Student: The target is an ATPase from Rhizobium, possibly just one domain of it.

Target sequence: MSKTDLEVSLPSDREISMARSFDAPREMIFKAYTTPELLKRWLVPFDSELGVCEIDLRVDGKLRLVWRMEGQPDLGLTSIFKEIVPPERLVATEIFDGGAESLSTLTFEERGGRTVMTNTIFYDSRETRDFVLKTGMSAGVSDAYDKLETLLATMPAA

Starting minibinder: SSKEEELKEVLRELRRLLRRMKRRKGATRTDRAMLAAARFFMFLYRGGSALKEMAKVIEEVEKE

Folding the sequences together gives this model.
């Protein structure tokens, strides 16, 4: 048995792909990802919280997130949506404050009554990609996805 | 690897990065991306000591 459900893979020299299966239809997961009131409940790794969570869900629309955690400076992220195909696909740029652009491709694929959510991130360089792997980013993603799983269990079936 | 080994590696890479930025008198796109990733790691590491270690590394490179 796996210690985590999160699968991490390296499709190319500049990419990290993270996939996880959820017991929910993809429309429900897509809604949890694109509704600010829901996103605030799950995309909060460990003891962080979102002080800002704004979503303009349209092509060229902005997603703005600001995380807060006691004893830490705020962490901000801005994304611009490039492709929106509900309920199966979101493509957006991602720029952490002060950083550089990466590209997130998020897909939701139903398989046997469950949904596999895959986020593939394309970095500006191999050096950045390799460094992100060393940071253990997957632990924060895994913690947030555990919260998403808990949230989905409380939501009414579509 | 342990969380302590991960922190040491991040700090080592940060020092290397800061030195090359100082030599270059600026930050490339990759430099900025790596600084943001380091800050993200410190945020998720959840240790005030990690931020203090990061500050020490920054100060050390500035004095050189």
């Amino acid at each position: 048995m796996s210690k985590t459900d999160l699968e991490v893979s390296l499709p190319s020299d500049r990419e990290i792909s993270m996939a996880r299966s959820f017991d929910a239809p993809r429309e429900m997961i897509f809604k949890a990802y694109t509704t600010p009131e829901l996103l605030k409940r799950w995309l909060v790794p460990f003891d962080s919280e979102l002080g800002v969570c704004e979503i303009d869900l349209r092509v060229d629309g902005k997603l703005r997130l600001v995380w807060r955690m006691e004893g830490q400076p705020d962490l901000g992220l801005t994304s611009i949506f490039k492709e929106i195909v509900p309920p199966e696909r979101l493509v957006a740029t991602e720029i952490f404050d002060g950083g550089a652009e990466s590209l997130s491709t998020l897909t939701f694929e139903e398989r046997g009554g469950r949904t596999v959510m895959t986020n593939t991130i394309f970095y500006d360089s191999r050096e950045t990609r390799d460094f992100v792997l060393k940071t253990g980013m997957s632990a924060g993603v895994s913690d947030a996805y555990d919260k998403l799983e808990t949230l989905l269990a409380t939501m009414p079936a579509a | 690897s342990s969380k302590e080994e991960e922190l040491k590696e991040v700090l080592r890479e940060l020092r290397r990065l800061l030195r090359r930025m100082k030599r270059r008198k600026g930050a490339t796109r990759t430099d900025r991306a790596m600084l943001a990733a380091a800050r993200f790691f410190m945020f998720l590491y959840r240790g005030g000591s990690a931020l203090k270690e990061m500050a020490k590394v920054i100060e050390e490179v500035e004095k050189e």

Tutor: All structures and effects on binding here come from computation, not from experiment.

Student: What does F to L at position 43 of the binder do?

Tutor: Predicted binding is reduced. On the binder's second helix, F43 lies against target S48, W67, R68, M69, Q72 and L75. Leucine keeps M69, Q72 and L75 but loses the rest, so it probably covers this patch less well.

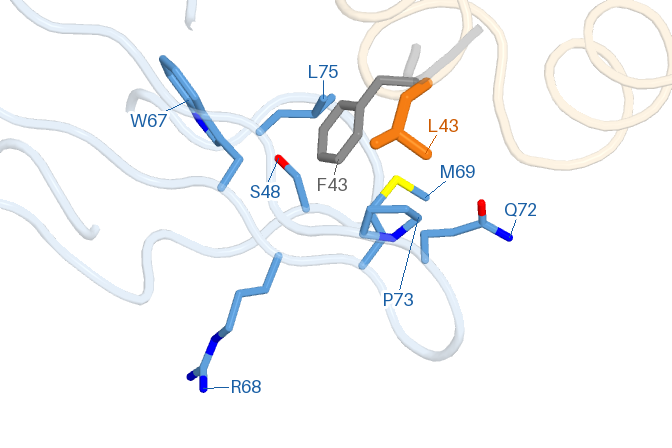
F to L at position 43 near target W67, M69 and L75, with the old side chain gray, the new one orange and target residues blue. Throughout, dashed lines are the polar contacts of just the one model drawn; the text follows the consensus of the predictions, so the two can differ.

Student: And M to I at position 42?

Tutor: It ranks worse. Methionine only grazes target Q72, and isoleucine makes no lasting contact. Such a small difference explains little, though a branched side chain may suit the helix less.

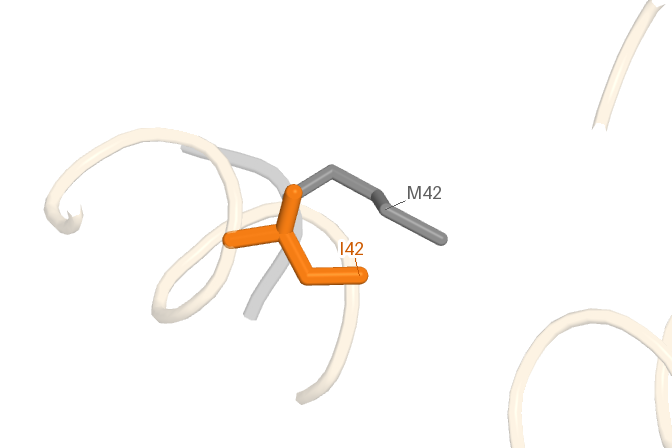
M to I at position 42, with no target residue close enough to draw.

Student: What about A to V at position 33?

Tutor: That is a large predicted loss. Binder A33 nestles against target T128, and with valine the binder cannot be placed reliably. The helix seems to pass too close to the target for extra bulk.

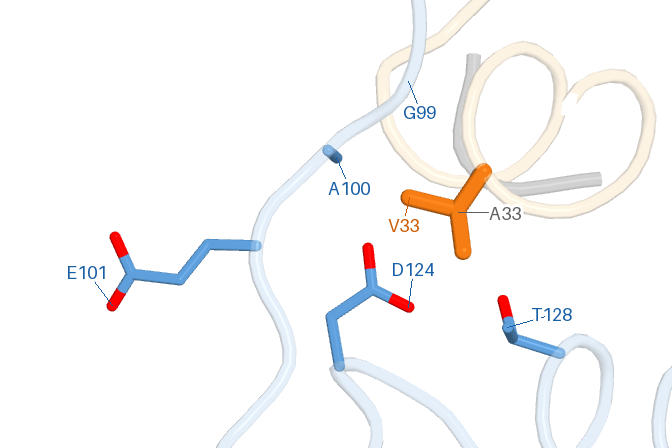
A to V at position 33, near target A100, D124 and T128.

Student: Next door, R to Q at position 32?

Tutor: The substitution is predicted to be harmful. Arginine rests against target G99, whereas the shorter glutamine merely brushes G98 and G99. Reaching that loop may take a long side chain.

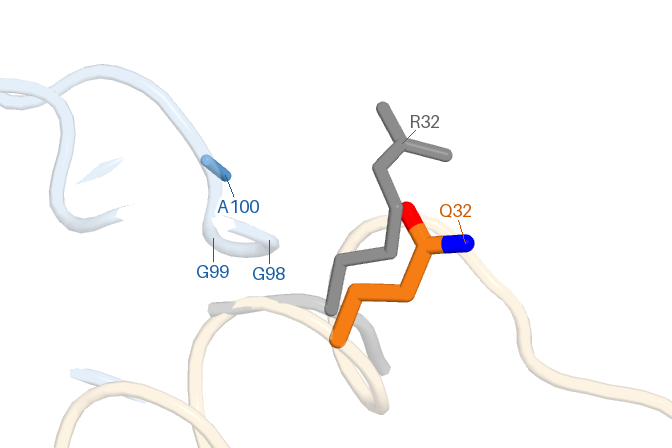
R to Q at position 32, near target G98, G99 and A100.

Student: Suppose A to I at position 33 comes with R to Q at position 46.

Tutor: The pair ranks far worse, with no dependable binding arrangement. Originally, binder A33 meets target T128, and binder R46, in a loop, meets target F46 and M69. Crowding at 33 would echo valine, but this round cannot separate the substitutions.

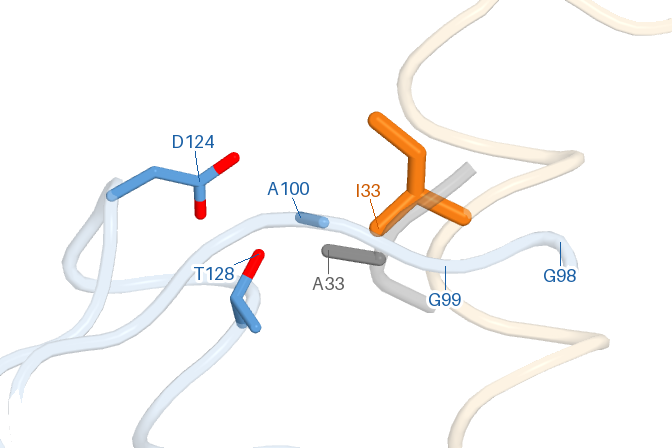
A to I at position 33, near target A100, D124 and T128.

Student: How about E to V at position 6 with R to N at position 32?

Tutor: Predicted binding is reduced. On the first helix, E6 has no stable contact, and valine only skims target K134, T135 and G136. Asparagine gives up arginine's firm contact with target G99, as glutamine did, though either substitution could be responsible.

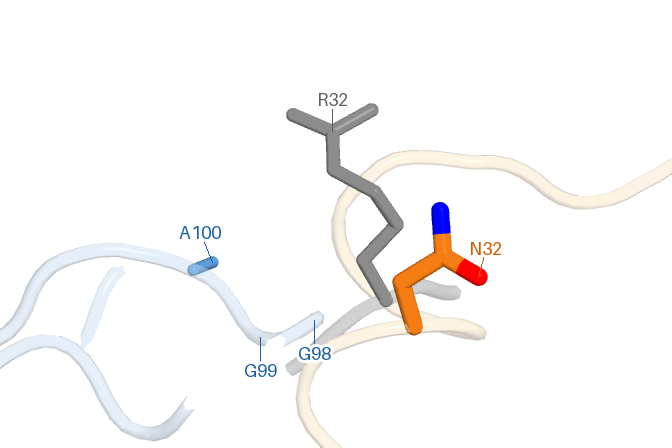
R to N at position 32, near target G98, G99 and A100.

Student: And F to V at position 40 with F to S at position 43?

Tutor: Together they are predicted to be tolerated, ranking about level with the running best, which remains the starting design. Valine keeps F40's contacts with target L75 and F96. Serine loses much of F43's patch, but touches target M69 and gains a backbone-mediated hydrogen bond with Q72. That may compensate, so a ring at 43 is apparently not always required.

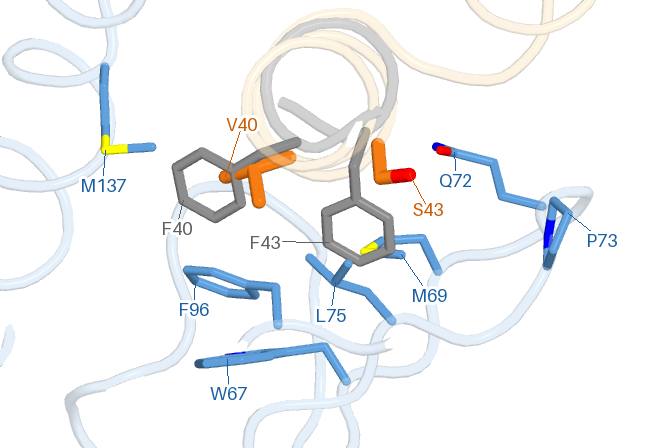
F to V at position 40 and F to S at position 43, near target M69, Q72, L75 and F96.

Student: What of R to H at position 32 with L to I at position 44?

Tutor: This is a predicted loss. Histidine only brushes the target's G99 loop. Binder L44 touches target P45 and F46, while isoleucine trades F46 for W67 and L75. Either the shorter reach or the rearranged hydrophobic contacts could be the cost.

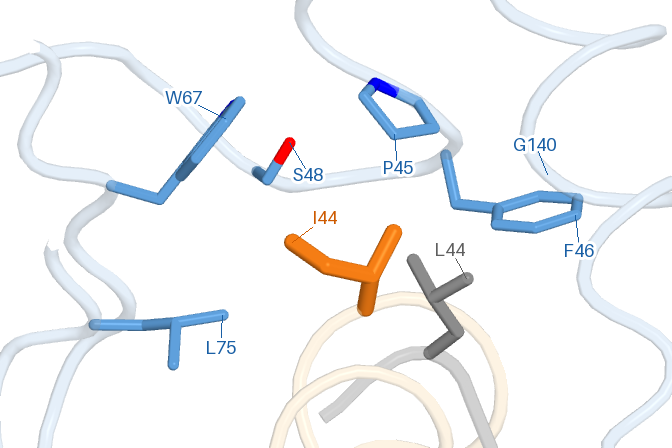
L to I at position 44, near target P45, F46, W67 and L75.

Student: Now E to R at position 6?

Tutor: Predicted binding is improved, and this becomes the running best. Where glutamate made no lasting contact, arginine lies along target K134, T135 and G136. Its length probably extends the interface, since charge alone would not favor arginine beside a lysine.

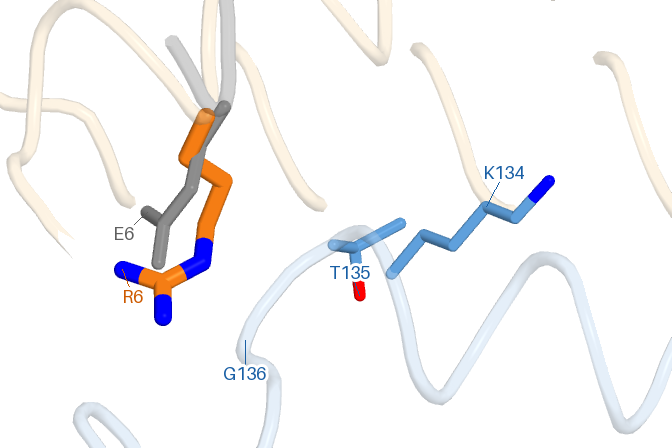
E to R at position 6, near target K134, T135 and G136.

Student: With R6 in place, what about A to V at position 33 and F to D at position 40?

Tutor: They are predicted to be very damaging, and the binder's placement becomes uncertain. Valine, replacing the alanine against target T128, was already costly alone. Aspartate brings a charge where F40 met hydrophobic target L75, F96 and M137, which plausibly adds to the harm.

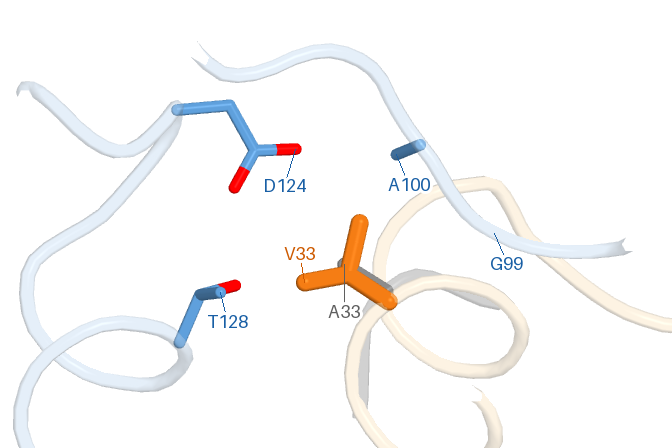
A to V at position 33, near target A100, D124 and T128.

Student: And F to L at position 43 in this background?

Tutor: It ranks far worse. Leucine retains target W67, M69 and L75 but loses S48, R68 and Q72, and binder R6 slips off target T135. Again it appears to fit the patch poorly.

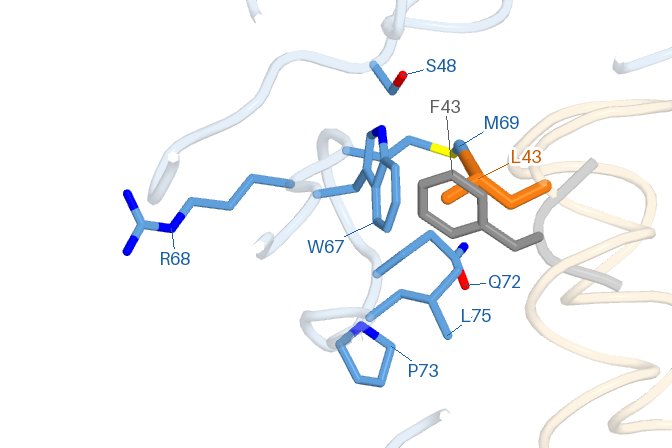
F to L at position 43, near target W67, M69, Q72 and L75.

Student: What happens with A to Y at position 38 and L to T at position 51?

Tutor: Predicted binding is greatly reduced, and no trustworthy complex emerges. Binder A38 sits against target F131, where tyrosine may not fit. L51, on the third helix, touches target Q72 and P73, which threonine may not reach. Their separate effects are unknown.

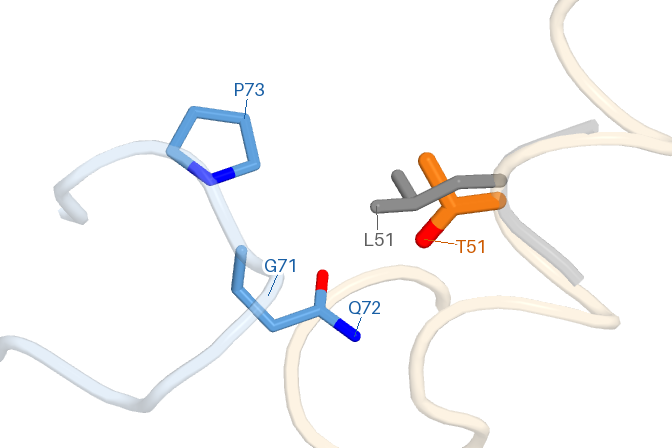
L to T at position 51, overlaid on the earlier design's pose near target G71, Q72 and P73.

Student: Take A to N at position 33 with F to Q at position 41.

Tutor: That brings a large predicted loss. Asparagine leaves target T128 to touch A100 and hydrogen-bond with D124, while glutamine exchanges F41's contact with target T135 for M137. The new hydrogen bond seemingly cannot make up for the altered fit.

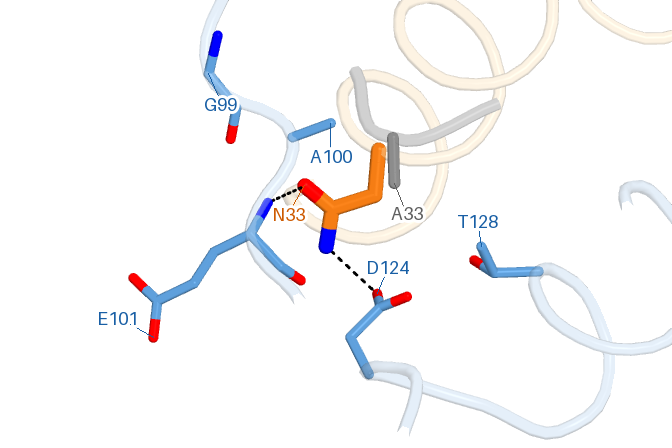
A to N at position 33, near target A100, D124 and T128.

Student: And E to D at position 9 with F to K at position 43?

Tutor: The design ranks far worse and has no reliable docked position. Binder E9 touches target K134, which aspartate may be too short to reach. Lysine puts a charge where F43 met target W67, M69 and L75. Either could contribute.

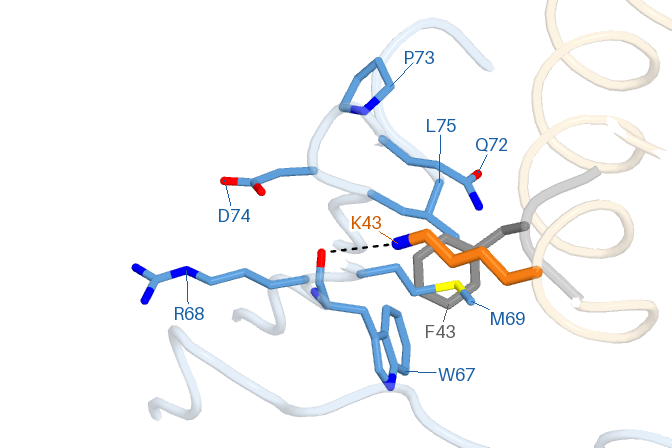
F to K at position 43, near target W67, R68, M69 and L75.

Student: What about F to Y at position 43?

Tutor: It is predicted to be very harmful. Tyrosine keeps most of phenylalanine's contacts and hydrogen-bonds to the backbone of target M69, but loses S48. Binder R32 also loses target G99, and binder L44 loses target F46. Accommodating the hydroxyl may shift the whole helix.

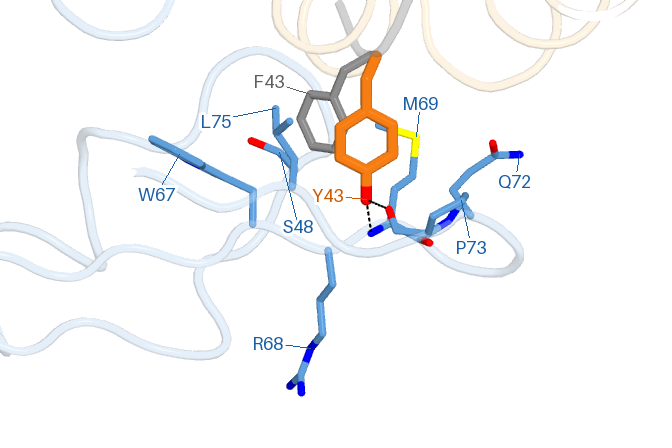
F to Y at position 43, near target S48, W67, M69 and Q72.

Student: How does T to Y at position 30 fare?

Tutor: Predicted binding is sharply reduced. Threonine hydrogen-bonds to target D124 and S125 and touches E127, whereas the tyrosine variant cannot be positioned with confidence. A large ring probably cannot reproduce those close polar contacts.

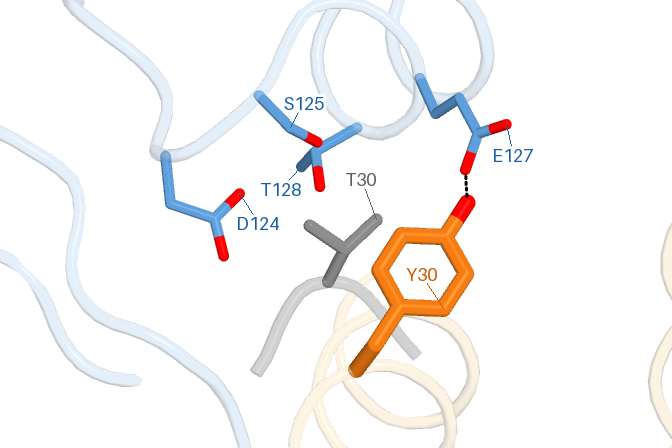
T to Y at position 30, near target D124, S125 and E127.

Student: And R to A at position 29 with L to R at position 51?

Tutor: The pair is predicted to be advantageous, and both join R6 in the running best. Alanine largely gives up R29's contacts with target A100 and D124. At 51, arginine swaps contacts with target Q72 and P73 for a hydrogen bond to the G71 backbone. That bond may help, but neither substitution appears alone, so they share the credit.

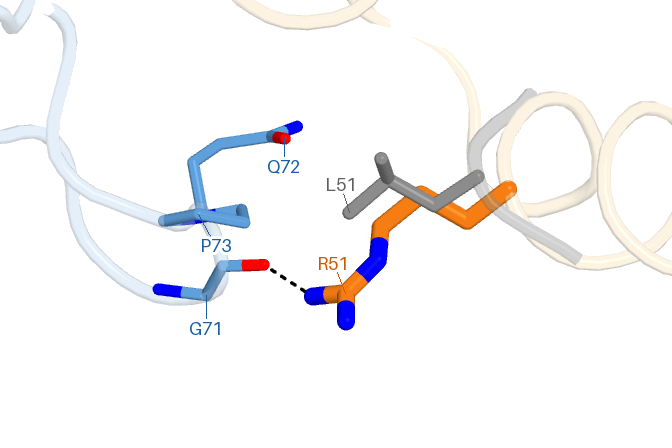
L to R at position 51, near target G71, Q72 and P73.

Student: What does F to Y at position 41 do?

Tutor: It ranks worse. Both rings touch target T135, but binder M42 loses a backbone-mediated hydrogen bond with target Q72. The hydroxyl finds no evident partner and may nudge the helix.

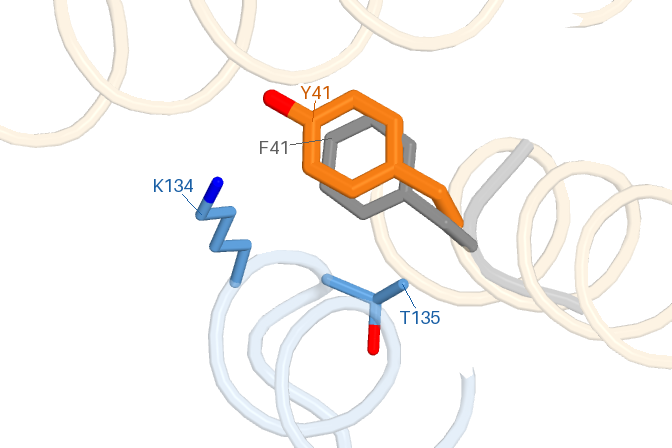
F to Y at position 41, near target K134 and T135.

Student: Which design is best overall?

Tutor: The one carrying E to R at position 6, R to A at position 29 and L to R at position 51. It ranks far better than the start, with a confidently predicted interface.

Final sequence: SSKEERLKEVLRELRRLLRRMKRRKGATATDRAMLAAARFFMFLYRGGSARKEMAKVIEEVEKE

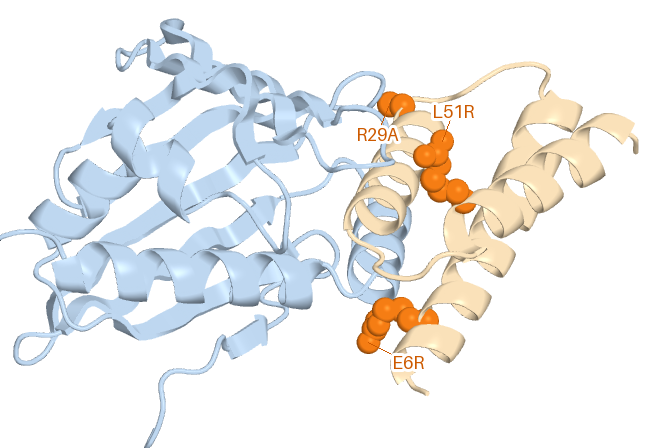
The whole final complex, with the target pale blue, the binder pale orange and side chains that differ from the start as orange spheres.

Student: So what does this target want from a binder?

Tutor: The predictions favor a closely fitting second helix. It needs small, polar T30 at target D124 and S125, long R32 at G99, and tiny A33 against T128. Binder M34, A37 and A38 meet target F131. Farther along, the predictions favor hydrophobic side chains: F40 at target L75 and F96, F41 at T135, F43 at the W67 and M69 patch, and L44 at P45 and F46. Valine at 40 with serine at 43 is a tolerated alternative in the starting design.

At the edges, long charged side chains are favored. Binder R6 hydrogen-bonds to the backbone of target K134, and R51, paired with A29, to that of G71. Binder E13 and R20 form salt bridges with target K134 and E127, respectively.

The predictions disfavor bulk at 30 or 33, shorter residues at 32, isoleucine at 42, leucine at 43, and tyrosine at 41 or 43. On the weaker evidence of paired substitutions, they also argue against a large residue at 38 or a charge at 40 or 43.